Editing a minibinder against a restriction-modification specificity protein

The target is a Planctomycetia protein containing a type I restriction-modification DNA specificity domain, and this sequence may be just one domain of it.

Target: MQRLINNIAEVRMGYHFRGRVQEEPGGNALVLQIRDVDEDGRFNPDALTPMEIPNLPNHVLSAGDVVFLARGARRYAFLCDVVDHHNIVPAGYFMVLRAKDERVRPGYLAWAINQDRFQALIDSVSSGTAVPQITKGNLTELSIDVPDVQTQDRIAAIDSLMKHERTLMQKLRDRRSALLRAAARGADD

Starting binder, 94 residues: DKVDDKIFEDFFKDAGELMDELTEIVVKAAKILGEDAEKTRKDTKKKASEEYDKGWEDYKNGTITIEEASKPFIEQLEEIRKIFDKLFEKVINQ

Modelled complex:
Amino acid sequence: MQRLINNIAEVRMGYHFRGRVQEEPGGNALVLQIRDVDEDGRFNPDALTPMEIPNLPNHVLSAGDVVFLARGARRYAFLCDVVDHHNIVPAGYFMVLRAKDERVRPGYLAWAINQDRFQALIDSVSSGTAVPQITKGNLTELSIDVPDVQTQDRIAAIDSLMKHERTLMQKLRDRRSALLRAAARGADD
Amino acid sequence: DKVDDKIFEDFFKDAGELMDELTEIVVKAAKILGEDAEKTRKDTKKKASEEYDKGWEDYKNGTITIEEASKPFIEQLEEIRKIFDKLFEKVINQ
Repeated sequence: MQRLINNIAEVRMGYHFRGRVQEEPGGNALVLQIRDVDEDGRFNPDALTPMEIPNLPNHVLSAGDVVFLARGARRYAFLCDVVDHHNIVPAGYFMVLRAKDERVRPGYLAWAINQDRFQALIDSVSSGTAVPQITKGNLTELSIDVPDVQTQDRIAAIDSLMKHERTLMQKLRDRRSALLRAAARGADD
Repeated sequence: DKVDDKIFEDFFKDAGELMDELTEIVVKAAKILGEDAEKTRKDTKKKASEEYDKGWEDYKNGTITIEEASKPFIEQLEEIRKIFDKLFEKVINQ
């Protein structure tokens, strides 16, 4: 069943910084920037930039929030589930989507936004000649398919397993590369 | 291009552990689809074990390089990804 984003999720903008993001040791928040996030939406909270953010509760990510990159060559979403004991605040070029109730699973929502069909819709309403961008208003007027929750959970579970597989694959590739470098280094000595 | 035997053995141990984790990921995906998890585990492990043992022996005998001996691990990962993509398509098309 097709549903408008506006009917299934609350959408808010990330925090607007007046200047550049700069480290403020001892600040009340950790700032999430695009360079902190890998292709699968994973990030290390310990690597984020601490800053003092006024009105913090309005800006902090909660578990189950879907973070959406609204600007750039690739506009994609990821589920944020690494928020325990951290006050993570996404930068203003992100949007945050929160499902309105349990009939829409956050992991499914992130996956659906990233599918080619929805990405084509995003492209059709994006603006800007140098740096493509979608507005909150245009995003909330787009629709996704919302199947029953069992199907959503199966899709989200498989998507999570695929991301885990890619992580393990990259680890093995890195270890093989290190082995080959060690072999080449031994030959030089 | 010889590699110290310990470095090579450590690689094969690490790779084996990563392949075990990957096998369990594929088994979990099979369970989600209602497919035979134990057959999936057995089939995935059988292919990998046969290639790894041969590669190790051939490297120790000087028949192949370390690059050649380590390549089957990467090739198996690519095959697992193809299996995973196929399973994912089944869920979407239902």

The site was a helical stretch of the target from R154 to G186, together with W111. It mixed greasy side chains such as I158, M162, L172 and L179 with charged ones such as E165, R175 and R176. The binder met it mainly through its first and third helices. All structures and binding outcomes here were computed, not measured. Every edit was to the binder, and each trial began from the running best and was compared with it.

Trial 1 was F11E/L33Q, and the variant's predicted grip on the target was far looser. In the first helix, F11 had rested against the target's L172, R175, R176 and L179, and L33 against I158. With both made polar, the binder could no longer be placed reliably. Lost hydrophobic contact was a likely cause, though the edits could not be separated.

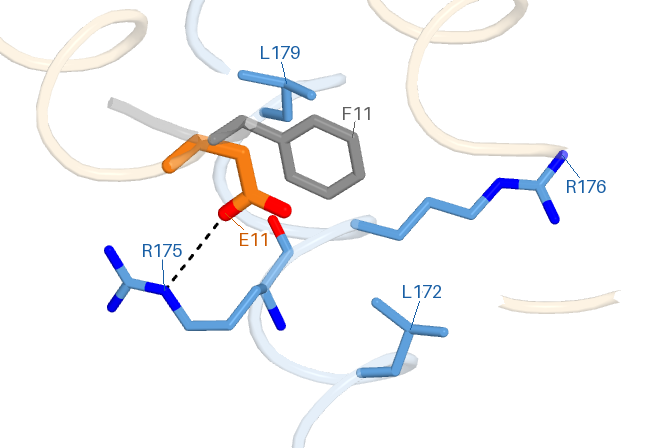
F11E beside the target's L172, R175, R176 and L179, with the old side chain gray, the new one orange and target residues blue. Only one of the repeated predictions is pictured each time, with dashes for its possible hydrogen bonds; the text counts only contacts that most of the models share.

Trial 2, E67I in the third helix, appeared to compromise predicted binding. Isoleucine kept the glutamate's contact with the target's L180, but a backbone hydrogen bond to R176 disappeared. A greasy side chain may have been a poor neighbor for that arginine.

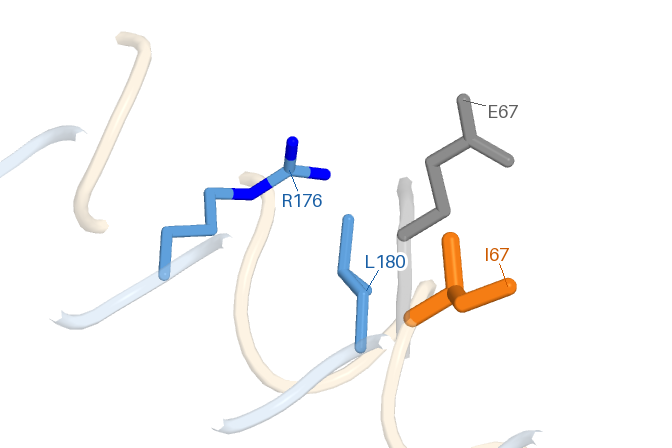
E67I with the target's R176 and L180.

With F11Y/F88Y/I92V in trial 3, predicted affinity was gained. Y11 kept the phenylalanine's partners. Near the end of the third helix, Y88 left the target's I155 but hydrogen-bonded to W111 while still touching I158 and M162, and V92 reached both W111 and I155. Tyrosine adds a polar tip to an aromatic ring, which plausibly suited this spot, but no edit was tested alone. All three entered the running best.

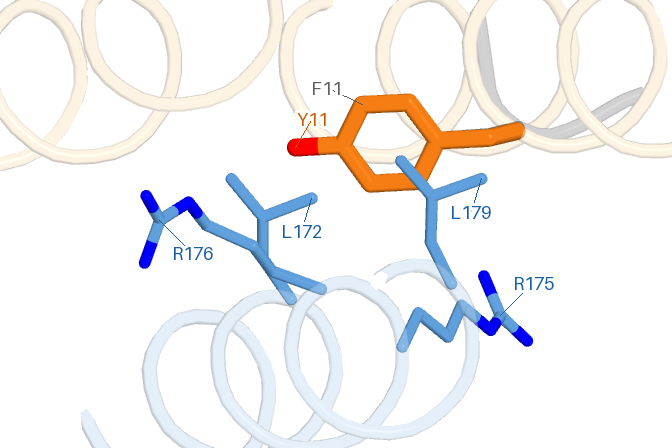
F11Y with the target's L172, R175, R176 and L179.

Trial 4's E67D left the modelled grip no tighter or looser. The shorter acid kept the backbone hydrogen bond and the L180 contact, and added a salt bridge to the target's R176. The charge pair brought no evident benefit, so E67 stayed.

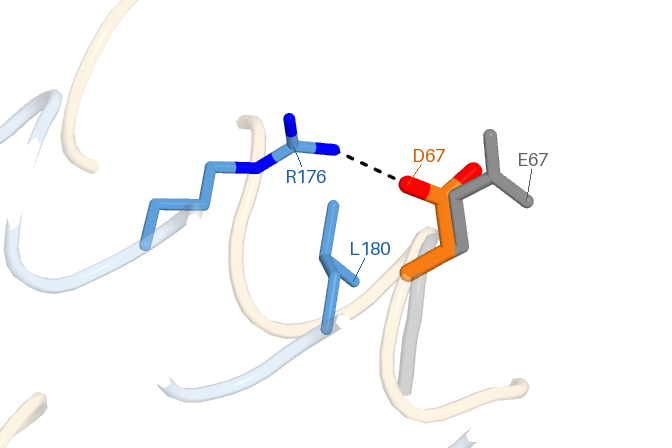
E67D with the target's R176 and L180.

Trial 5, L22E/S70V/R81N, appeared to compromise predicted binding severely. In the first helix, E22 put a negative charge beside the target's E165, where leucine had been, and the binder's D85 now lay near that acid too. In the third, V70 lost the serine's hydrogen bond to R176, while N81 gained one to E165. Repulsion between acids was a reasonable suspect.

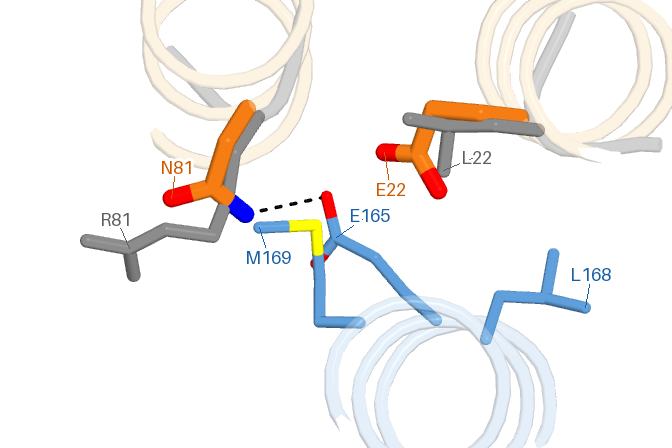
L22E and R81N with the target's E165, L168 and M169.

After K13N/K71D in trial 6, predicted affinity was neither gained nor lost. Position 13 had no lasting contact with the target in either form. D71 formed a salt bridge with R176, which the lysine had only grazed. Pairing an acid with this arginine again earned nothing clear, and neither edit was kept.

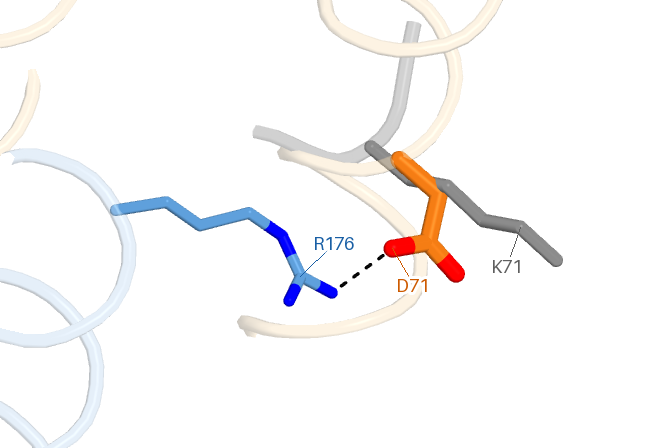
K71D with the target's R176.

Trial 7 combined L18I/I32D/V92F, and the computed grip was far looser. I18 kept the target's K171 and L172 and added L168, while F92 had the same partners as valine. The clearest loss was in the first helix, where I32 had lain against R154, A157 and I158 and aspartate merely brushed R154. Uncovering that patch probably hurt, although the bulkier F92 may also have contributed.

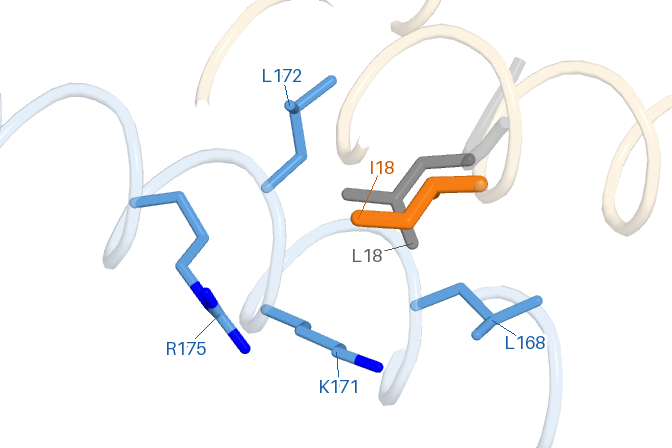
L18I with the target's L168, K171, L172 and R175.

Trial 8, S70W/D85H, appeared to boost predicted binding. Both sat in the third helix. W70 gave up the serine's hydrogen bond to the target's R176 but lay against that arginine and L172. H85 reached M162, where aspartate had made no stable contact, and the neighboring F84 picked up E165. Added surface contact, or one fewer acid near E165, could have explained the gain. Both edits were carried forward, even though E67's backbone hydrogen bond was lost.

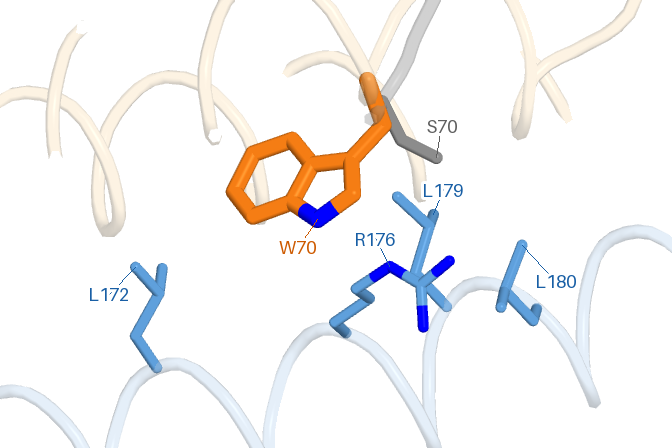
S70W with the target's L172, R176, L179 and L180.

Trial 9's A15T produced neither a gain nor a loss in predicted affinity. This first-helix alanine had no regular partner on the target. Threonine only skimmed L172 and R175, while the binder's Y11 lost touch with R175. Alanine was retained.

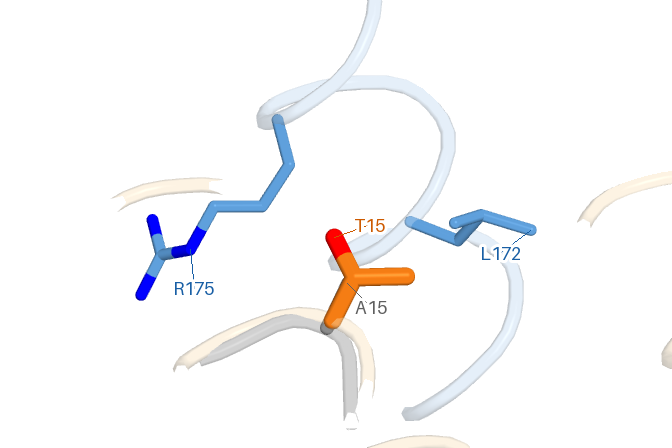
A15T with the target's L172 and R175.

With E67N in trial 10, the modelled grip was about as tight as before. By now glutamate touched only the target's L180, and asparagine made glancing contact with L180 and R176. The position seemed not to need a charge, and the running best stood.

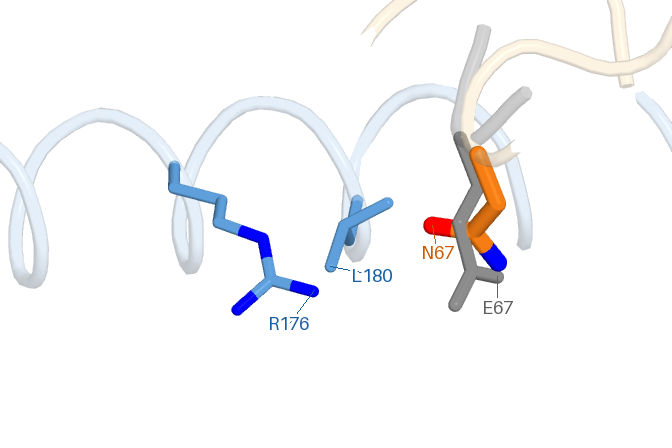
E67N with the target's R176 and L180.

Trial 11, I66L/F84Y, appeared to weaken predicted binding. In the third helix, L66 touched the target's L179 just as isoleucine had. Y84 stayed against I158, L161 and M162, lost E165, and hydrogen-bonded to the backbone of I158 and M162. A hydroxyl may have fitted poorly in this greasy patch despite those bonds, but the leucine's share was unknown.

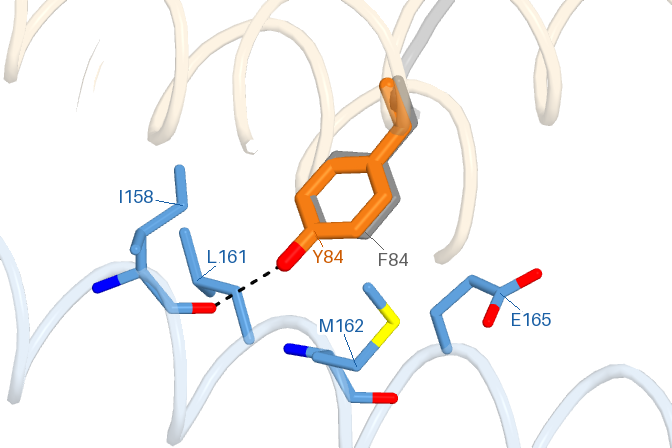
F84Y with the target's I158, L161, M162 and E165.

Trial 12 brought L77D/V92F, and much predicted affinity was lost. Midway along the third helix, L77 had leaned on the target's L172. Aspartate touched M169 instead and put its charge near E165, recalling E22 in trial 5. F92 added I155 to the valine's contact with W111. The misplaced acid offered a likely explanation, but V92F had also been part of trial 7's large drop and could not be cleared.

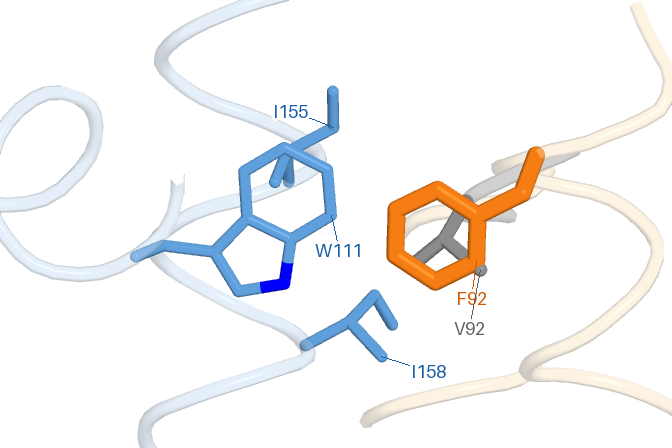
V92F with the target's W111, I155 and I158.

In trial 13, Y11Q/W70E/L77W left the predicted grip essentially unchanged. Q11 lost the tyrosine's contacts with the target's R176 but kept L179 and made a backbone hydrogen bond to R175. E70 traded L172 and R176 for L179 and a salt bridge to R175, while the binder's D14 lost its own bridge there. W77 spread from L172 onto L168 and M169, perhaps making up for the rings removed elsewhere. None of these edits was kept.

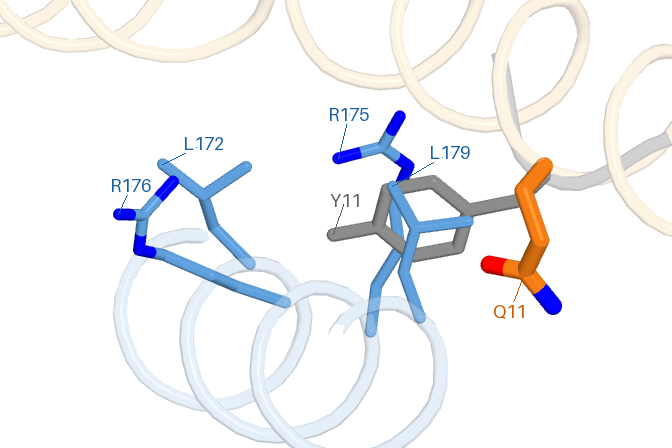
Y11Q with the target's L172, R175, R176 and L179.

Trial 14, I74T, appeared neutral for predicted binding. The third-helix isoleucine had touched the target's L172 and R176, and threonine held on to neither. Meanwhile the binder's L22 gained L168 and L77 gained M169, so small adjustments may have absorbed the loss. I74 remained.

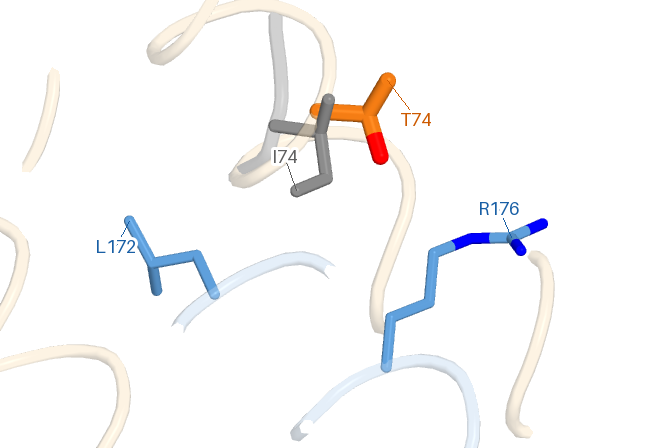
I74T with the target's L172 and R176.

Trial 15 paired E67N/V92A, and predicted affinity fell sharply. N67 hydrogen-bonded to the target's R176, while A92 hardly reached W111, which valine had rested against. Because E67N alone had been neutral on this same running best, V92A was the likely cause. Alanine seemed too small to hold this end of the interface.

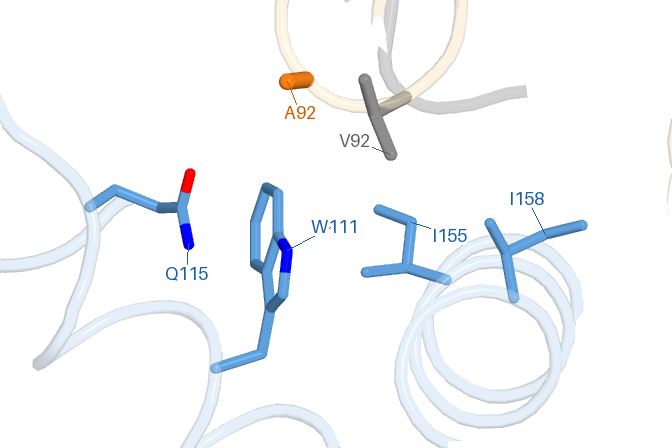
V92A with the target's W111, Q115, I155 and I158.

Trial 16 was D14E/I25M/R81Q, and the computed grip was looser. E14 preserved the salt bridge to the target's R175. In the middle of the first helix, M25 kept L161 and E165 but lost the isoleucine's contacts with H164 and L168. Q81 gave up the arginine's salt bridge to E165 and its contact with M169. Either set of losses could have mattered.

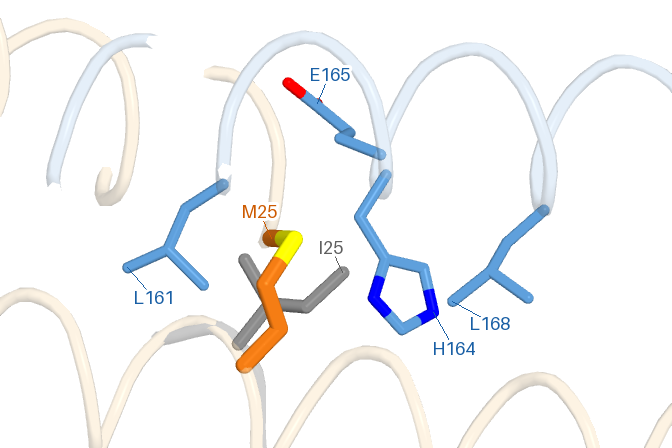
I25M with the target's L161, H164, E165 and L168.

Trial 17, W70I/R81A, appeared to make no difference to predicted binding. I70 touched the target's L179 in place of L172 and R176. A81 kept M169 and lost the salt bridge to E165, but the binder's H85 now hydrogen-bonded to that glutamate. The bridge looked replaceable, though the two edits might have offset each other. Neither was adopted.

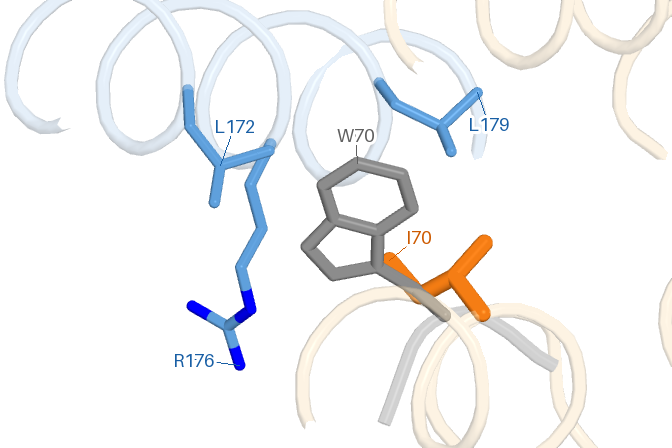
W70I with the target's L172, R176 and L179.

As a result of R81S in trial 18, predicted affinity rose. Serine replaced the salt bridge with a hydrogen bond to the target's E165 and stayed in touch with M169. H85, one turn along the third helix, bonded to E165 as well. As with alanine, a small side chain may have let the histidine approach, and serine supplied a bond of its own. This edit was kept.

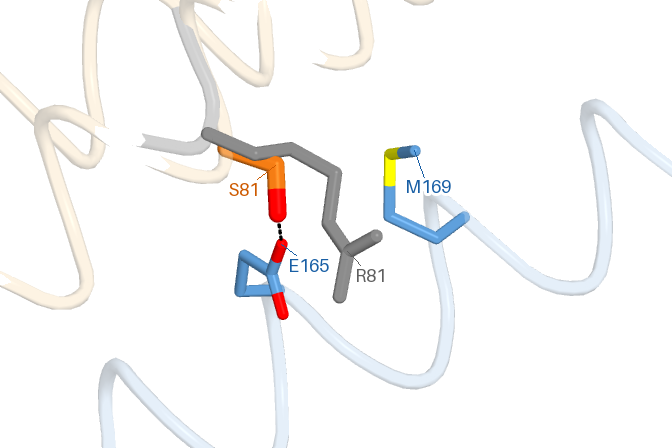
R81S with the target's E165 and M169.

That made the overall best F11Y/S70W/R81S/D85H/F88Y/I92V. It was predicted to bind far better than the start, with a confidently modelled interface.

Final binder: DKVDDKIFEDYFKDAGELMDELTEIVVKAAKILGEDAEKTRKDTKKKASEEYDKGWEDYKNGTITIEEAWKPFIEQLEEISKIFHKLYEKVVNQ

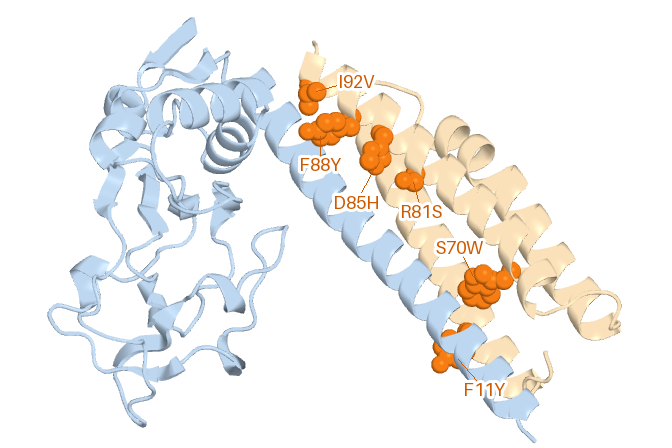
The final complex, with the target pale blue, the binder pale orange and side chains that differ from the start as orange spheres.

The predictions favored a largely hydrophobic face along both binder helices. In the first, F8 and Y11 covered the target's L179, L18 met L172, I25 lay across L161 and L168, and I32 covered A157 and I158. In the third, W70 met R176 and L179, L77 met L172, and F84 sat against I158, L161 and M162. Positions 11, 70 and 77 tolerated different side chains when changed together, and 74 accepted threonine. At the target's W111, the favored arrangement was a hydrogen-bonding tyrosine at binder position 88 and a medium-sized, branched side chain at 92.

Among polar contacts, the predictions favored serine at 81 and histidine at 85, both bonding to the target's E165, while D14 kept its salt bridge to R175. Extra salt bridges to R176 offered no clear gain. The clearest things to avoid were alanine at 92 and isoleucine in place of a polar residue at 67. On the weaker evidence of combined edits, the predictions also argued against acids at 22 or 77 near E165, acids at 11 or 32, tyrosine at 84 and phenylalanine at 92.